# Side-chain preferences of a minibinder against Treponema peptidyl-tRNA hydrolase

The target was peptidyl-tRNA hydrolase from Treponema.

Target sequence: MGMRRLFIIRKDLQLSAGKLGAMVAHCAEGYWIWLIRKNLTDQNGTVHVSFDLDREIYNDYLNGRITKTICEARNLNKLLQARDMALELGLVENQDFGMINDACLTELTPEWVDENGEGRCTVGIWFKPLQDDVAHIISKKFQLYKD

Starting minibinder: HHDDLEAEIARLARRVRLKELSLRVIELRIRELEARIAAAGDDDDGENARDNLAVAEERFRQTLRAYRVVRRRYLEALRRQ

All structures and outcomes described here were computed, and no affinity was measured.

## The surfaces around target Asn75 and Glu111

The first variant, D51Q, replaced an aspartate on the binder's second helix that hydrogen-bonded to target Asn75 and lay against Asn75 and Asn77. The calculation strongly disfavored it, and the starting design remained the current lead. No reliable binding arrangement emerged; glutamine, longer and uncharged, may have been unable to reproduce the bond to Asn75.

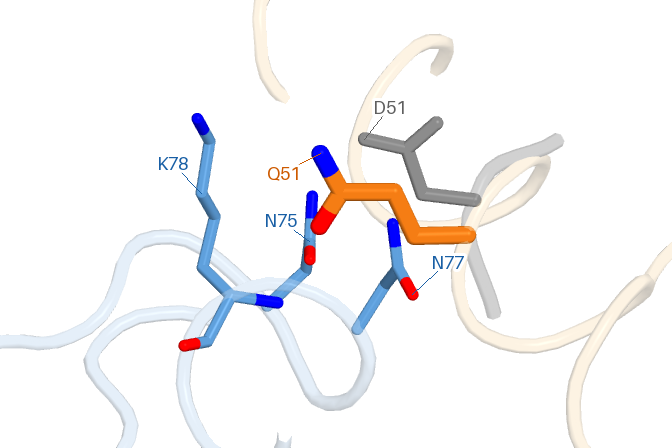
D51Q overlaid on the earlier design's pose near target Asn75, Asn77 and Lys78, with the old side chain in gray, the new in orange and target residues in blue. The close-ups each come from a single predicted structure, whose polar contacts are dashed; a bond that most other predictions lack is treated as absent in the text.

On the first helix, R29F removed an arginine that formed a salt bridge with target Glu111 but also sat near the positive charge of target Arg10. The modelled interaction became much stronger, and this variant became the current lead. Phe29 rested against Glu111, while binder Glu32 gained a hydrogen bond to target Thr109 and binder Leu21 reached Gly117. Relief of charge repulsion, together with a broad nonpolar surface, probably outweighed the loss of the salt bridge and of contacts made by binder Ser22 and Arg59.

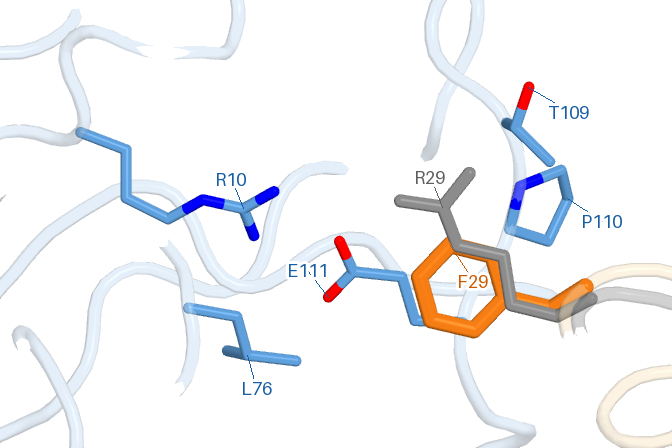
R29F beside target Arg10, Thr109, Pro110 and Glu111.

F29H+N48Q altered both that phenylalanine and binder Asn48, which hydrogen-bonded to target Arg74 and Asn75. The pair was predicted to be highly deleterious and was discarded. The complex could not be modelled with confidence, and either the smaller, more polar ring or the longer amide could have been responsible.

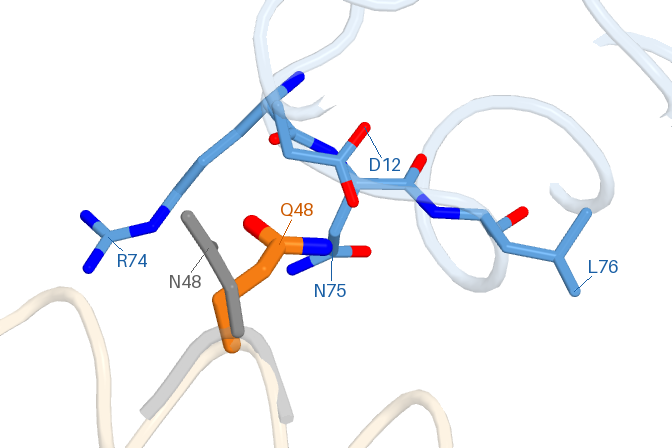
N48Q overlaid on the earlier pose, near target Asp12, Arg74, Asn75 and Leu76.

F29M exchanged the ring lying on target Glu111 for a flexible nonpolar chain. The modelled interaction weakened, so phenylalanine stayed. Met29 touched target Thr109 and Glu111, and binder Arg59 regained Trp112, but binder Glu32 lost its hold on Thr109. A rigid, flat side chain may have suited this surface better.

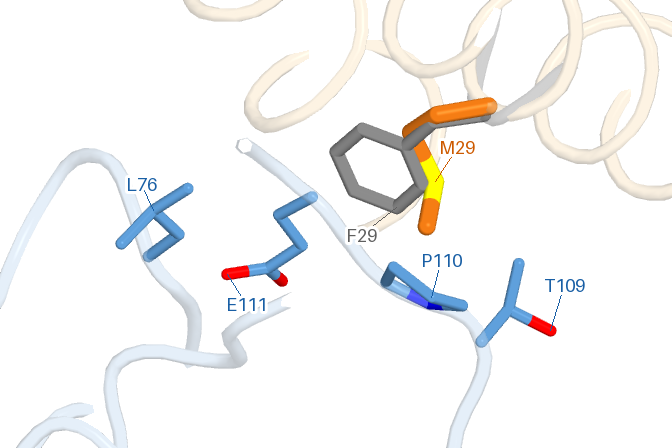
F29M with target Leu76, Thr109, Pro110 and Glu111.

L18T put a small polar residue in place of a first-helix leucine that leaned on target Glu115. It was predicted to be neutral and was not retained. Thr18 still touched Glu115, and gains elsewhere, including binder Ile26 and Arg59 meeting target Trp112, appeared to offset losses such as the hydrogen bonds of binder Arg14 and Glu32.

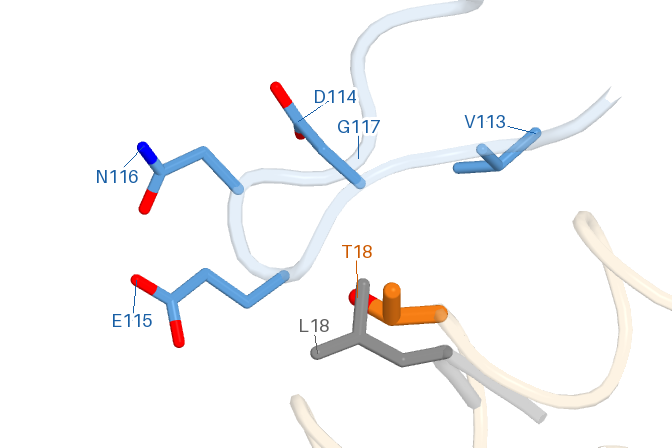
L18T beside the target segment from Val113 to Gly117.

F29Y+E32R added a hydroxyl to the ring against target Glu111 and reversed the charge of the residue bonded to target Thr109. The calculation heavily disfavored the combination, leaving the current lead unchanged. With no dependable model of the complex, the effects of the two mutations could not be separated.

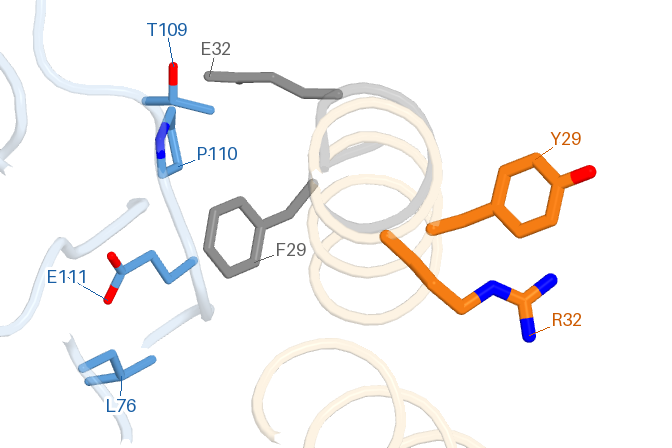
F29Y+E32R overlaid on the earlier pose, near target Thr109, Pro110 and Glu111.

N52L replaced a second-helix asparagine that hydrogen-bonded to target Asp12 and to the backbone of Leu76, against which it also packed. The modelled interaction became far weaker, and the mutation was dropped. The binder had no well-defined placement, plausibly because leucine, although similar in size, could not satisfy either polar partner.

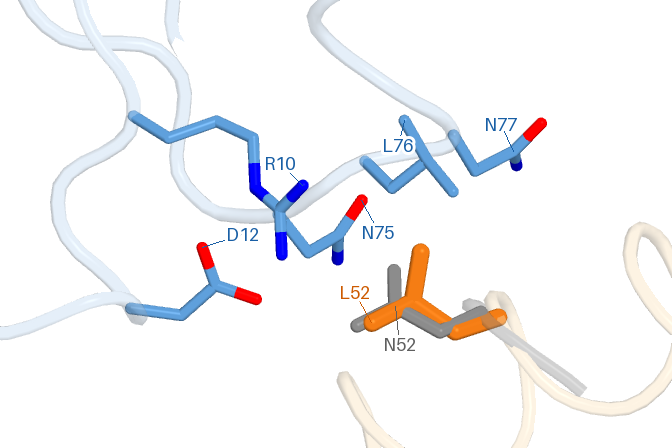
N52L overlaid on the earlier pose, among target Arg10, Asp12, Asn75, Leu76 and Asn77.

F29A cut the side chain covering target Glu111 down to a methyl group. This was predicted to be strongly deleterious and was set aside. Ala29 only grazed target Thr109 and Pro110. Like arginine's other replacements it lacked a full positive charge, so removing repulsion was apparently insufficient: the space also needed filling.

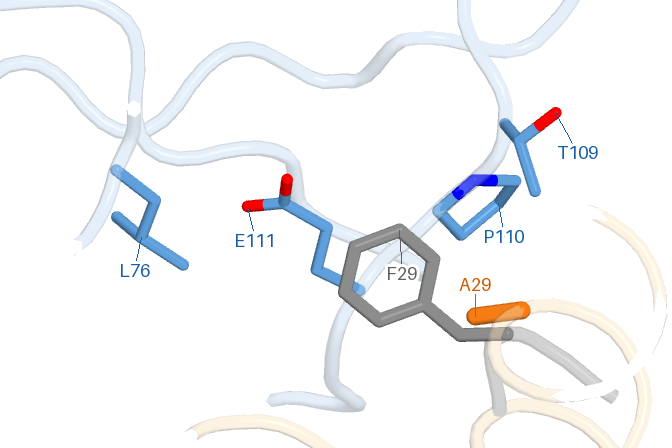
F29A near target Leu76, Thr109, Pro110 and Glu111.

N52M placed a longer, flexible side chain where asparagine bridged target Asp12 and the Leu76 backbone. It was sharply disfavored by the calculation, and Asn52 was kept. Again no trustworthy complex was obtained. The agreement between two differently shaped nonpolar residues suggested that hydrogen bonding mattered here.

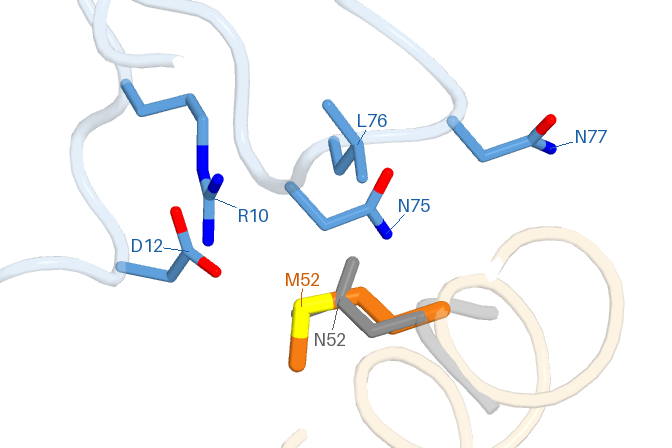
N52M among target Arg10, Asp12, Asn75, Leu76 and Asn77.

## The target strand and loop from Thr109 to Gly117

S22N enlarged a first-helix serine that, in the current lead, touched target Val113 without hydrogen-bonding to it. The modelled interaction grew stronger, and the mutation was carried forward. Asn22 bonded to the Val113 backbone and binder Ile26 settled on target Trp112, although binder Leu21 left Gly117 and Glu32 left Thr109. The amide's greater reach probably restored the backbone bond that serine had made in the starting design.

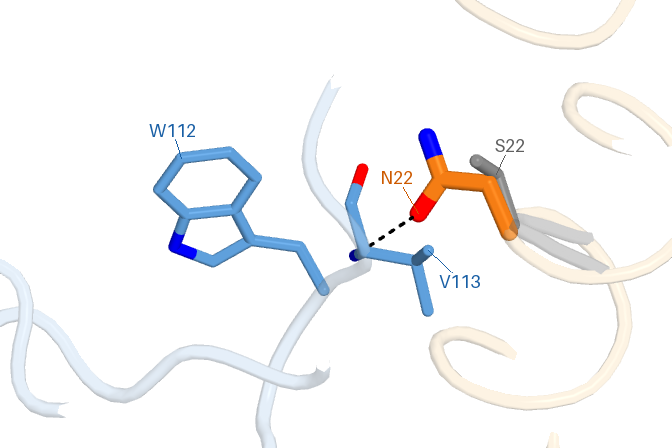
S22N next to target Trp112 and Val113.

R14H replaced a binder arginine that hydrogen-bonded to the backbone of target Glu115. The calculation registered little difference, and arginine was retained. His14 made no persistent contact with the target, implying that this bond at the edge of the interface contributed little.

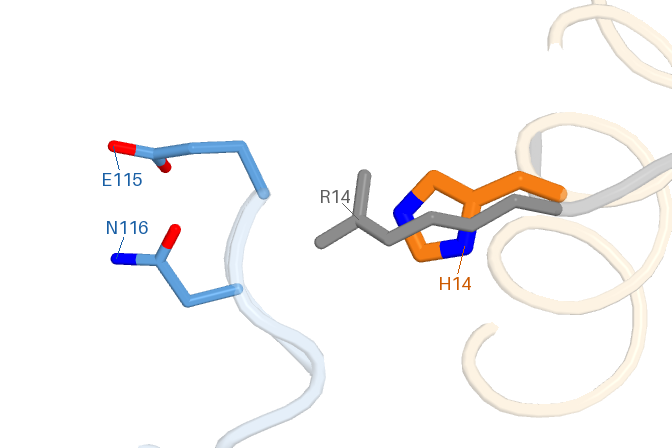
R14H near target Glu115 and Asn116.

L18V+E32R shortened the leucine on target Glu115 and replaced a glutamate that no longer had a stable partner. The pair was predicted to be beneficial and became the current lead. Val18 touched target Glu115 and Gly117, Arg32 lay on Thr109 and hydrogen-bonded to the Pro110 backbone, and binder Val25 gained contact with Glu111. Either mutation could have supplied the gain. Since Arg32 was accommodated here, the tyrosine became the likelier problem in F29Y+E32R, although the backgrounds differed.

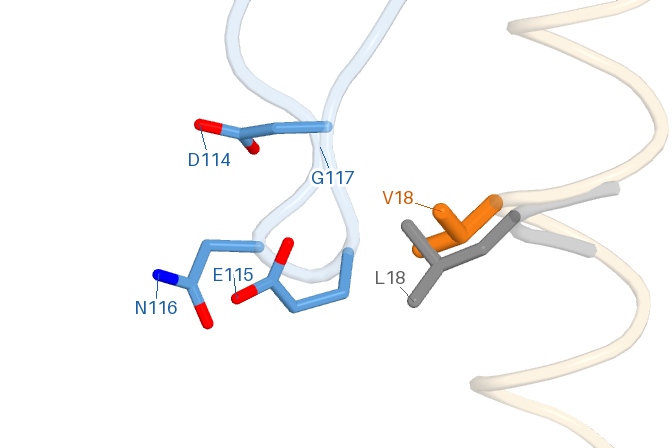
L18V beside target Asp114, Glu115, Asn116 and Gly117.

## The target's Arg74 to Leu80 patch and the neighboring strand

D51T substituted a branched, neutral residue for the aspartate bonded to target Asn75. The modelled interaction weakened greatly, and the variant was abandoned. Thr51 touched target Asn77 instead, and new bonds from binder Arg59 to Glu111 and Thr122 did not compensate. Together with D51Q, this suggested that Asn75 was best met by a short carboxylate.

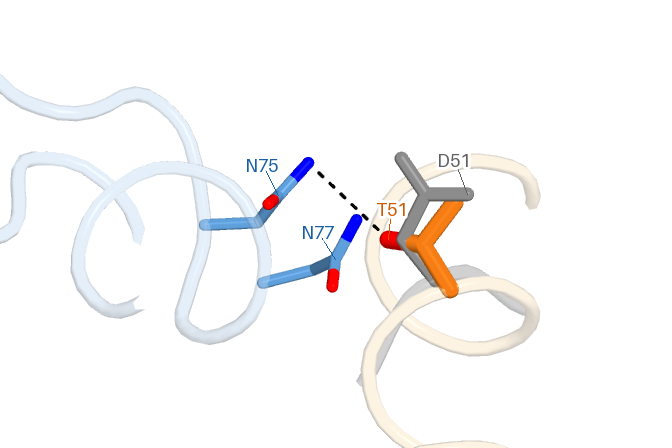
D51T with target Asn75 and Asn77.

R14Q+V55H changed the arginine bonded to the backbone of target Glu115 and Asn116, along with a second-helix valine nestled against target Leu76, Asn77 and Leu80. The calculation strongly disfavored this variant, and neither mutation was kept. Gln14 had no lasting contact, His55 lost Asn77, and binder Asp51 no longer packed against Asn75. Because R14H had been neutral, the bulky polar ring at position 55 was the more probable cause, though it was not tested alone.

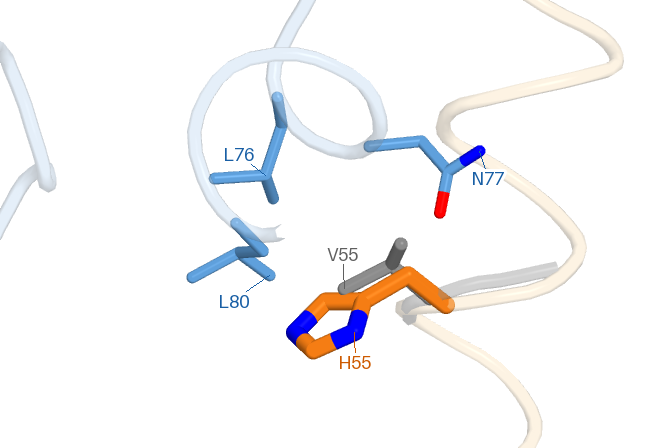
V55H against target Leu76, Asn77 and Leu80.

N48D introduced a negative charge at the asparagine that hydrogen-bonded to target Asn75 and to both the side chain and backbone of Arg74. The predicted effect was neutral, so the current lead stood. Asp48 kept the Asn75 bond and formed a salt bridge with Arg74 but lost the backbone bond, apparently an even exchange.

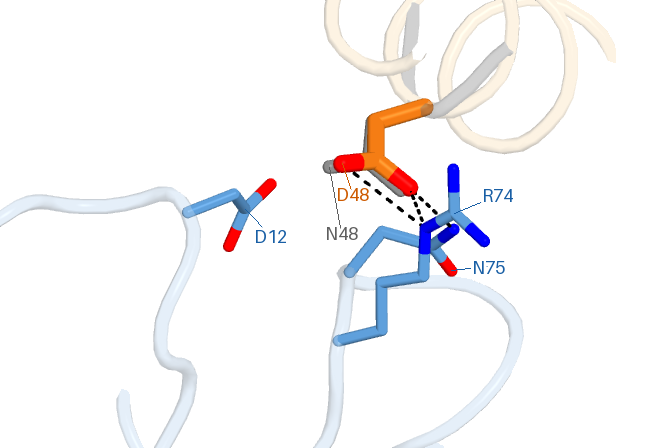
N48D near target Asp12, Arg74 and Asn75.

V25P replaced a first-helix valine that contacted target Pro110, Glu111, Trp112 and Val113. It was predicted to be severely deleterious and went no further. Pro25 touched only Val113, while binder Val18 lost Gly117 and Leu21 lost Val113. Proline lacks the backbone hydrogen that a helix relies on, so distortion probably compounded the loss of packing.

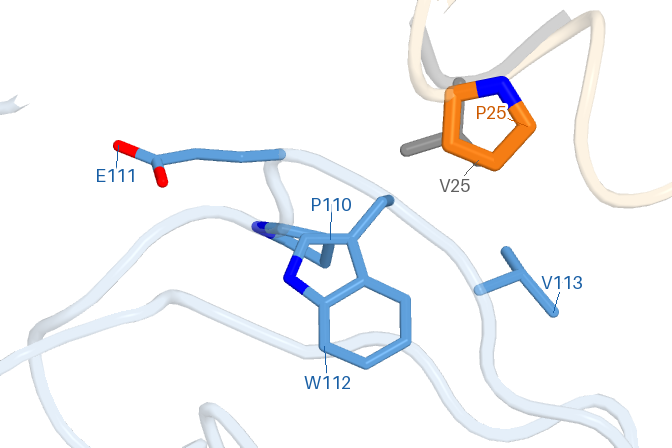
V25P facing target Pro110, Glu111, Trp112 and Val113.

V55M lengthened the nonpolar residue seated on target Leu76, Asn77 and Leu80. The modelled interaction was much weaker, and valine remained. Met55 lost Leu76, and binder Asp51 again ceased to pack against Asn75. As with histidine, the larger side chain may have pushed the second helix out of position.

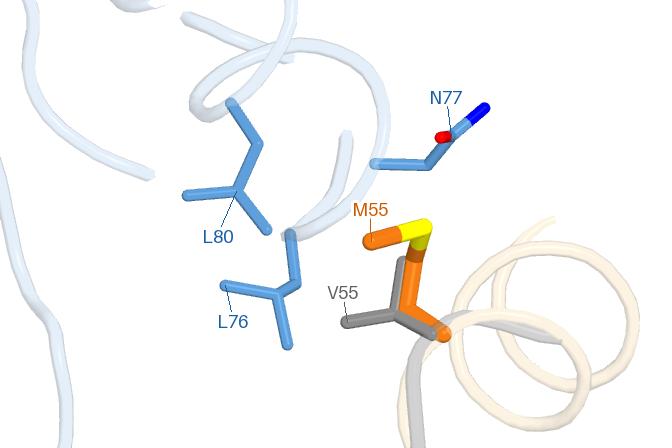
V55M against target Leu76, Asn77 and Leu80.

V18I added one carbon to the valine touching target Glu115 and Gly117. The calculation neither favored nor disfavored it, and it was not adopted. Ile18 also reached target Asn116, but extra contact with this loop seemed to matter little.

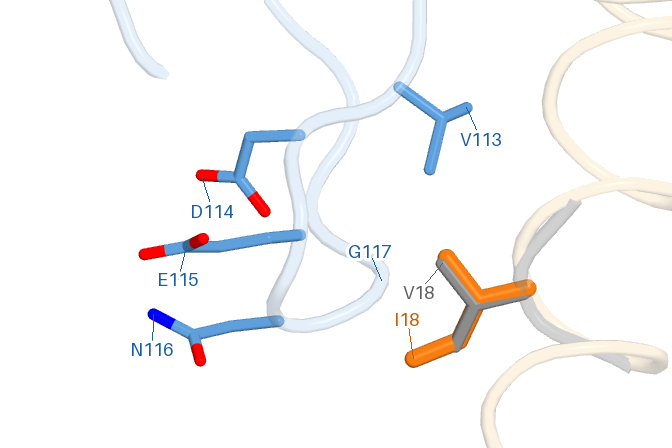
V18I beside the target segment from Val113 to Gly117.

L21I+N48K altered the branching of the leucine on target Val113 and put lysine in place of the asparagine bonded to target Arg74 and Asn75. The pair was predicted to be very deleterious and was rejected. Ile21 still touched Val113, whereas Lys48 lay against Arg74 without hydrogen bonds. Binder Glu47 lost its salt bridge to Arg74 and Asp51 its packing on Asn75, although binder Lys19 and Asn52 gained polar contacts. Repulsion between lysine and Arg74 was a plausible cause, but a contribution from isoleucine could not be excluded.

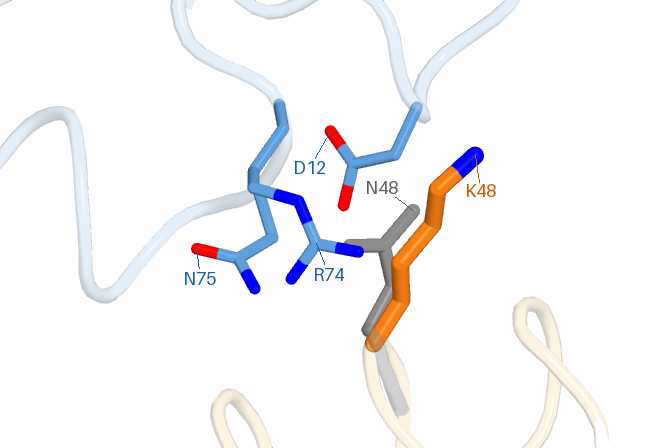
N48K near target Asp12, Arg74 and Asn75.

## The interface as a whole

The best design carried L18V+S22N+R29F+E32R. Its complex was confidently modelled, with a predicted interaction far stronger than that of the starting design.

Final minibinder: HHDDLEAEIARLARRVRVKELNLRVIELFIRRLEARIAAAGDDDDGENARDNLAVAEERFRQTLRAYRVVRRRYLEALRRQ

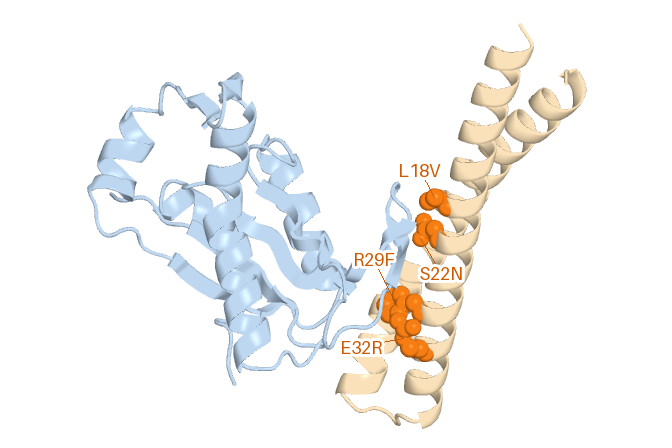
The final complex, with the target in pale blue, the binder in pale orange and side chains that differ from the start as orange spheres.

On the binder's first helix, the predictions favored a large nonpolar ring at position 29 against target Glu111, an asparagine at 22 to reach the Val113 backbone, and valine at 25 across Pro110 to Val113, flanked by binder Leu21 and Ile26. Val18 and Arg32 were favored as a pair, while positions 14 and 18 tolerated the single substitutions tried.

On the second helix, they favored short polar side chains: asparagine or aspartate at 48 for target Arg74 and Asn75, aspartate at 51 for Asn75, and asparagine at 52 for Asp12 and the Leu76 backbone. A compact valine at 55 suited target Leu76 and Leu80.

The predictions argued against arginine or a small side chain at binder position 29, proline at 25, glutamine or threonine at 51, nonpolar residues at 52 and extra bulk at 55. Lengthening position 48, particularly with a positive charge, was also suspect, although that evidence came only from paired mutations.